# Fitting a minibinder to the strands and loops of ThiS

A surface that mixes hydrophobic side chains with charged groups poses a double problem: a binder has to cover the greasy parts closely while leaving the polar ones access to water or a suitable partner. The site studied here, on the thiamine biosynthesis protein ThiS from Gammaproteobacteria, presented that problem to an 84-residue minibinder.

Target sequence: MNTKAAITTYFINGQAITIVSLTPNISIALLHYLTPEQQKQSFAVALNGDFVGKADYQKTIINQGDSIDILFPIQGG

Starting binder sequence: SNSRLENFLANLQPKSKDVEAVIVKDKGGRILAILERDPKTGKYPILILRPNEIKEGSKVTATYYYVDGTKRDVEKTVELRPPQ

Folding the sequences together gives this model.
């Protein structure tokens, strides 16, 4: 048995995100992926094609291979 | 800048406020846009991920997500032509 760092890969807008030893939720993923400017914009989130409401971000766990879509307004805010 | 696209997506606006969001997907299941209720205004601003992939005449599925946890799918054909 080998002790290896746990590696989780998930996707945001098609971009692979790799983390070590953490099980992220949607809140954590947004904090790390979005720029400060993007965090101030209106945006919507889907996980594996299903809507995730803002009240559910912290309780929504991201698993290996999950695909997240983040959508912004057509006109910049 | 994409006023015809916005007009098409605006036609998907929910008619009642018991819908939290509408997700628009292409035939392959890729998300093209989301219309999400703004709880402060009750309106559904349009949020687009793939504007260049929403083409005239293509089929899309709009999934309406209700506050009670149910959802409903509606198939639509994209219409981006100017009004006749």
């Amino acid at each position: 048995m080998n002790t290896k760092a746990a590696i989780t890969t998930y996707f945001i807008n098609g971009q692979a995100i790799t983390i070590v030893s953490l099980t992220p939720n949607i809140s954590i993923a947004l904090l790390h992926y979005l720029t400060p400017e993007q965090q101030k914009q209106s945006f919507a989130v889907a996980l594996n094609g299903d809507f995730v409401g803002k009240a559910d971000y912290q309780k929504t766990i991201i698993n290996q291979g999950d695909s997240i879509d983040i959508l912004f307004p057509i006109q910049g805010g | 800048s994409n006023s015809r696209l916005e007009n098409f997506l605006a036609n998907l606006q929910p008619k009642s406020k018991d819908v939290e969001a509408v997700i628009v997907k292409d035939k392959g299941g890729r998300i093209l846009a989301i219309l999400e209720r703004d709880p402060k205004t009750g309106k559904y601003p349009i949020l687009i991920l793939r504007p260049n992939e929403i083409k005239e005449g293509s089929k899309v599925t709009a999934t309406y997500y209700y506050v009670d946890g149910t959802k409903r799918d509606v198939e639509k054909t994209v219409e981006l032509r100017p009004p006749q």

All structures and binding outcomes below came from computation, and none from experiment. Each design was made from and compared with the reference, meaning the best design up to that point. Residues belong to the binder unless marked as the target's.

## The central face and its acidic edge

In the variant with I31->Y and E36->F, predicted recognition of the target was poorer. Loop residue I31 had rested against target G49, D69 and L71, while E36 on strand 2 had touched target A44 and F51 and formed a salt bridge with target K54. The variant could not be placed reliably, so its contacts were unknown. Added bulk or the missing charge may have hurt, but neither substitution was tested alone.

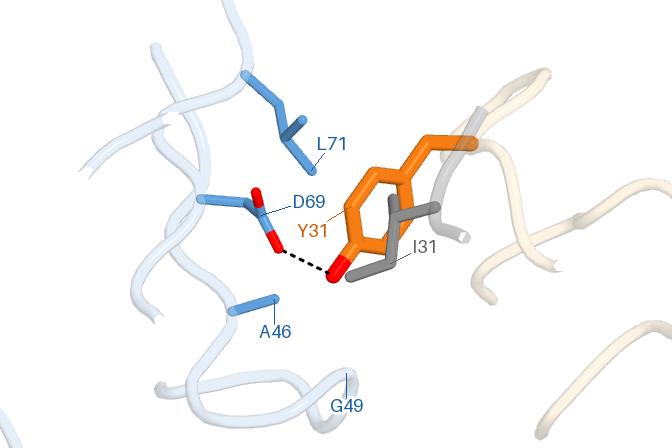
I31->Y is shown near target G49, D69 and L71, with the old side chain gray, the new one orange and target residues blue. Dashes in these pictures mark polar contacts in a single prediction; only those that persist from model to model count as bonds in the text.

Per the model, I34->L probably lowered affinity for the target. From strand 2, isoleucine had reached target A44 and L71, whereas leucine kept only the latter. I23, I31 and E36 also lost some packing. The two side chains are isomers, so the position of the branch seems to have mattered. The starting design remained the reference.

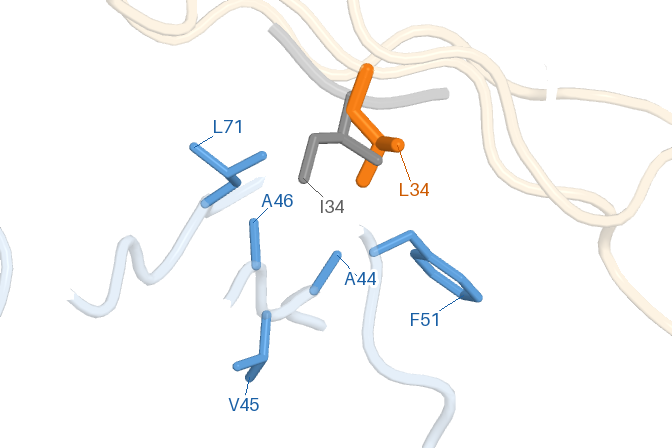
I34->L is shown with target A44, F51 and L71.

L49->K was examined next, and predicted binding was greatly enhanced by it. This loop leucine had lain against target D69 and L71, offering nothing to the aspartate's charge. Lysine kept the packing with target L71 and added a salt bridge to target D69 and a hydrogen bond to target N13. A hydrocarbon stem with a charged tip plausibly suited this boundary between greasy and acidic surface. The design became the reference.

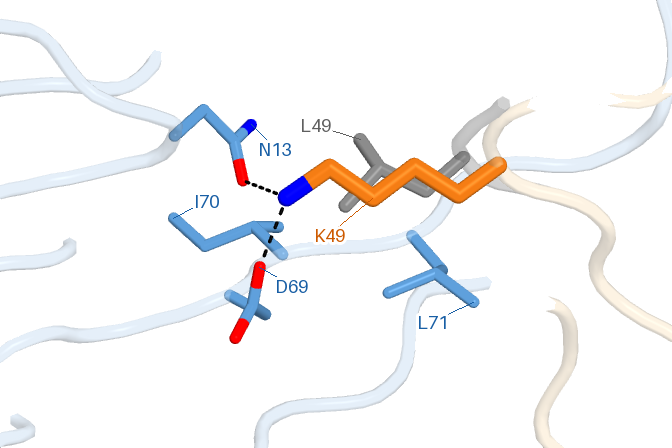
L49->K is shown with target N13, D69 and L71.

## The strands facing target F51 and F72

With A21->G swapped in, the binder was predicted to bind much like the reference. Alanine on strand 1 had leaned on target F51, which glycine only grazed. I34 gained contact with that ring, but I31 lost target G49 and E20 came near the like charge of target D56. These shifts may have balanced out, and alanine was retained.

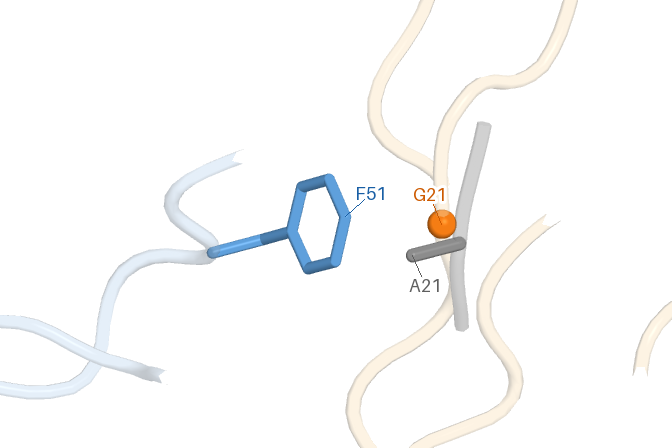
A21->G is shown beside target F51.

In the I48->F variant, modelled recognition of the target was better. This strand 3 position still lay against target I74, and now also made a main-chain hydrogen bond with the backbone of target F72. L47 gained packing with target S42 and K49 with target D69, while E36 lost target A44. The ring cannot itself make a backbone bond, so it probably helped by settling the strand into place. The substitution was carried forward.

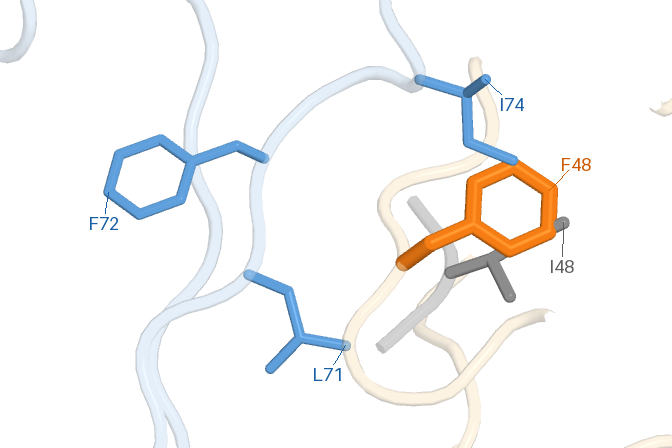
I48->F is shown with target L71, F72 and I74.

Per the model, I23->V together with I34->M probably boosted affinity. On strand 1, the smaller valine kept target F51 but let go of target D50. Methionine retained target A44 and L71 and also reached target F51, while K49 lost its hydrogen bond to target N13. An unbranched, flexible chain may have fitted the hydrophobic center better, although the credit could not be divided. Both substitutions entered the reference.

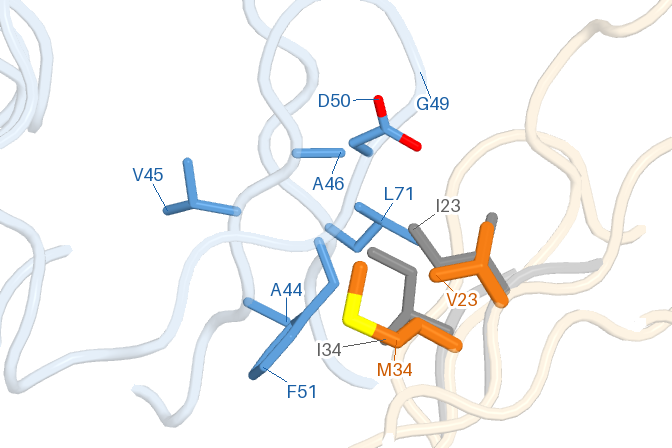
I23->V and I34->M are shown with target A44, D50, F51 and L71.

When A21->M was examined, predicted binding was sharply diminished. Alanine had sat directly against target F51, and with methionine no dependable arrangement of the complex emerged. Since glycine had been tolerated, the likeliest reading was that this position had room only for a small residue.

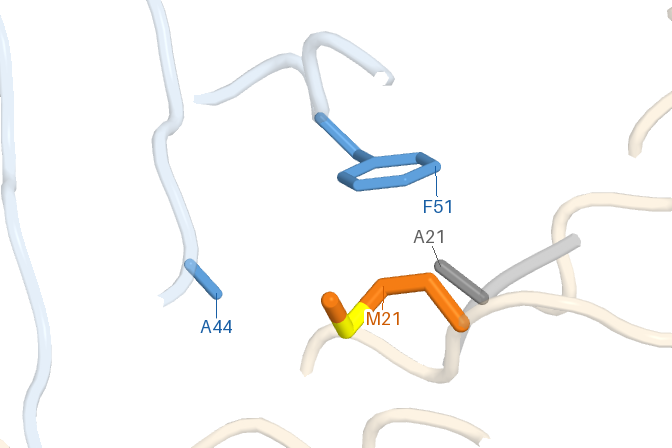
A21->M is shown with target A44 and F51.

## The helix and the hydrophobic center

Swapping in N2->G and L5->M left predicted binding about level with the reference. Both helix residues had only brushed target I74. Methionine did the same and glycine made no lasting contact, so there was apparently little to lose. Neither was kept.

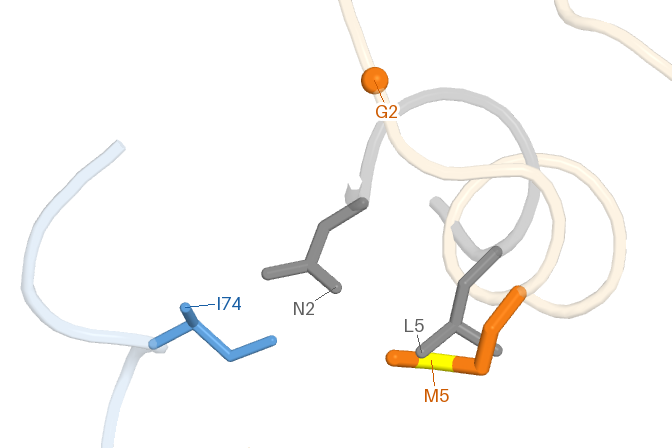
N2->G and L5->M are shown near target I74.

In the variant with M34->F and L47->M, computed recognition was far poorer. Phenylalanine kept the contacts of M34 and added target V45 and A46. On strand 3, M47 touched the same residues as leucine had, and K49 regained its hydrogen bond to target N13. The contacts did not explain the loss, and neither substitution could be singled out.

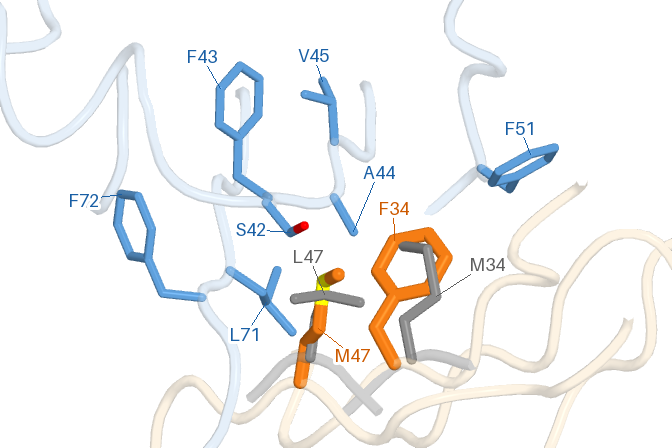
M34->F and L47->M are shown with target F43, A44, F51, L71 and F72.

Per the model, M34->H probably lowered affinity a great deal. Methionine had spanned target A44, F51 and L71, but the histidine variant gave no trustworthy complex. A rigid, polar ring was presumably a poor match for a greasy patch that had already appeared sensitive to shape.

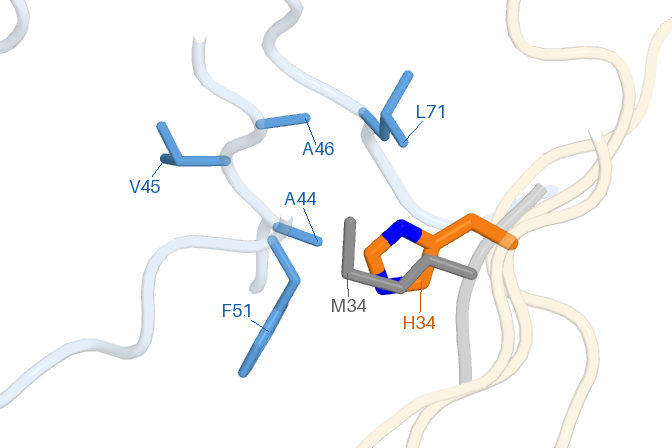
M34->H is shown with target A44, F51 and L71.

## The rim around target I74

N2->W was then examined, and predicted binding was essentially unaffected. Tryptophan settled against target I74, which asparagine had hardly reached. Extra packing from this end of the helix seemed to count for little, and the reference stood.

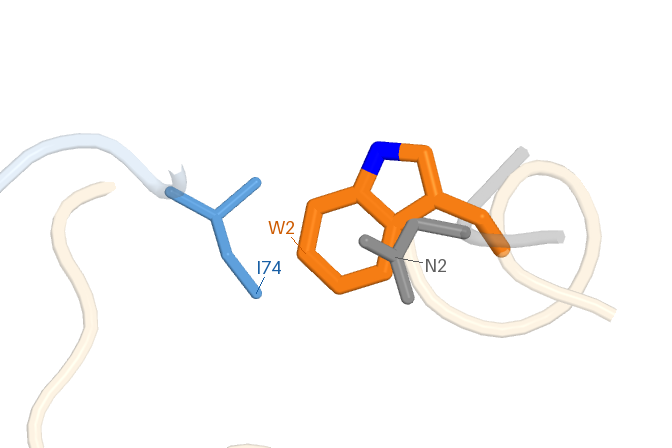
N2->W is shown beside target I74.

With F48->Y swapped in, the binder was expected to bind about as well as the reference. Tyrosine preserved both the backbone hydrogen bond with target F72 and the packing against target I74. Its hydroxyl apparently added nothing, so phenylalanine stayed.

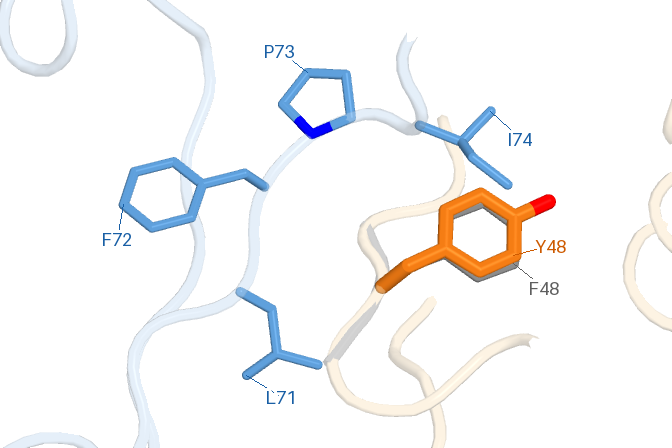
F48->Y is shown with target F72, P73 and I74.

In the variant with N2->L and Y44->W, predicted recognition was intact but no better. Leucine extended the faint contact of N2 into packing with target I74 and G76, while loop position 44 had no persistent target contact with either ring. Added contact from the helix again brought no evident benefit, and the pair was not adopted.

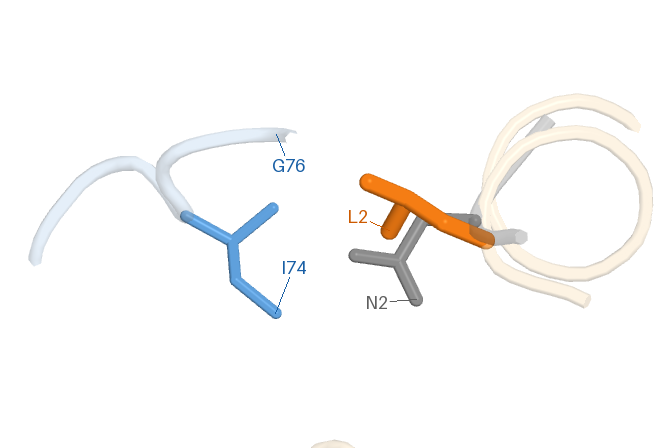
N2->L is shown with target I74 and G76.

## Strand 3 and the loop beside target D69

Per the model, K49->F probably weakened affinity severely. Lysine had touched target N13 and L71 and paired with target D69. Phenylalanine lost that salt bridge and lay instead against target A44, L71, F72 and P73. This was surface that L47 had covered in the reference, suggesting that the binder had shifted once its charged anchor was gone.

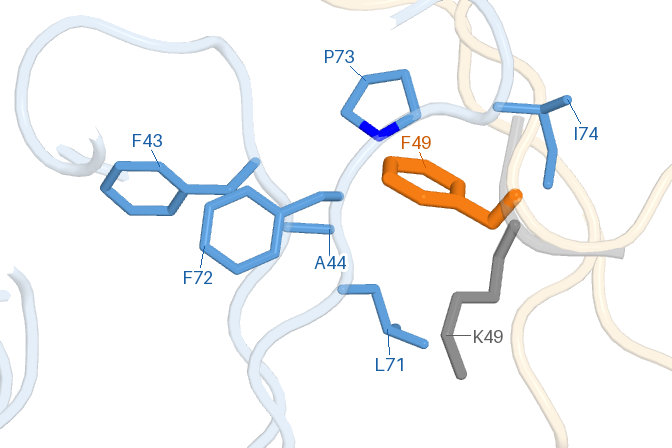
K49->F is shown with target A44, L71, F72 and P73, the old binder being overlaid on the new pose.

V23->L and K49->I were examined together, and modelled binding was little affected. Position 23 traded target F51 for target D50. Isoleucine packed against target N13, D69 and L71 but could not form a salt bridge, and neighboring R50 paired with the aspartate instead. That replacement may explain why losing lysine was tolerated here, though a contribution from L23 could not be excluded. The reference was unchanged.

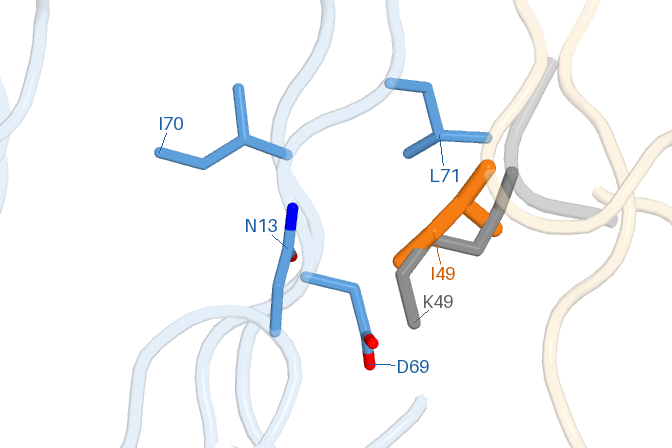
K49->I is shown with target N13, D69 and L71.

Swapping in L47->Y and P51->Y gave a binder predicted to be roughly on a par with the reference. Y47 covered target S42, F43, A44, L71, F72 and P73, just as leucine had, and loop position 51 only skimmed target I74 before and after. The larger side chains found no new partners and were not kept.

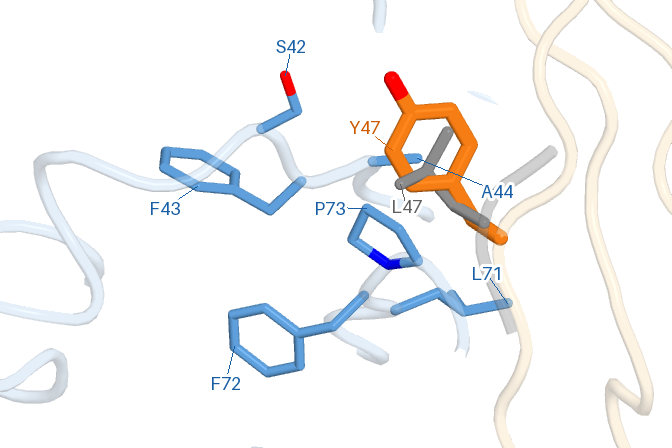
L47->Y is shown with target S42, F43, A44, L71, F72 and P73.

## The interface as a whole

The best design overall combined I23->V, I34->M, I48->F and L49->K. It was predicted to bind far better than the starting design, and its interface was modelled with confidence.

Final binder sequence: SNSRLENFLANLQPKSKDVEAVVVKDKGGRILAMLERDPKTGKYPILFKRPNEIKEGSKVTATYYYVDGTKRDVEKTVELRPPQ

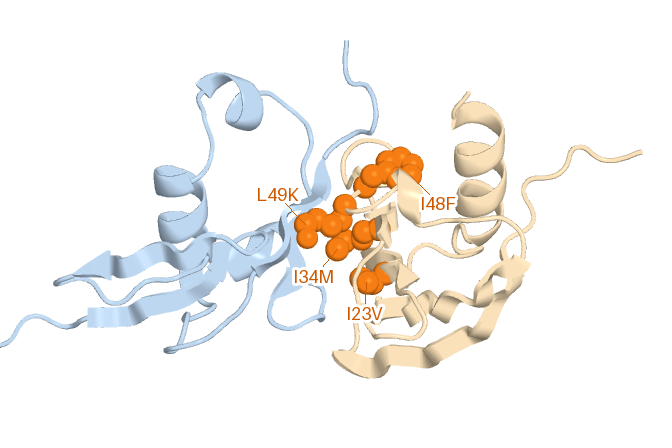
The whole final complex is shown with the target pale blue, the binder pale orange and side chains that differ from the start as orange spheres.

The predictions favored a closely fitted hydrophobic center over target A44, F51 and L71: methionine at 34, which arrived with valine at 23, and a small residue at 21. Along strand 3, they favored leucine or tyrosine at 47 for broad packing, and phenylalanine or tyrosine at 48, with its backbone bonded to target F72.

Around that center they favored complementary charge, above all a positive partner for target D69, supplied by K49 or, in one design, R50. The best design also kept E36 paired with target K54, K71 and Y65 engaged with target D50, and K25 hydrogen-bonded to the backbone of target G49, although none of these was tested alone.

The predictions argued against a long side chain at 21, leucine or histidine at 34, and phenylalanine at 49, as well as the pairs I31->Y with E36->F and M34->F with L47->M. Enlarging helix position 2 added contacts without improving predicted binding.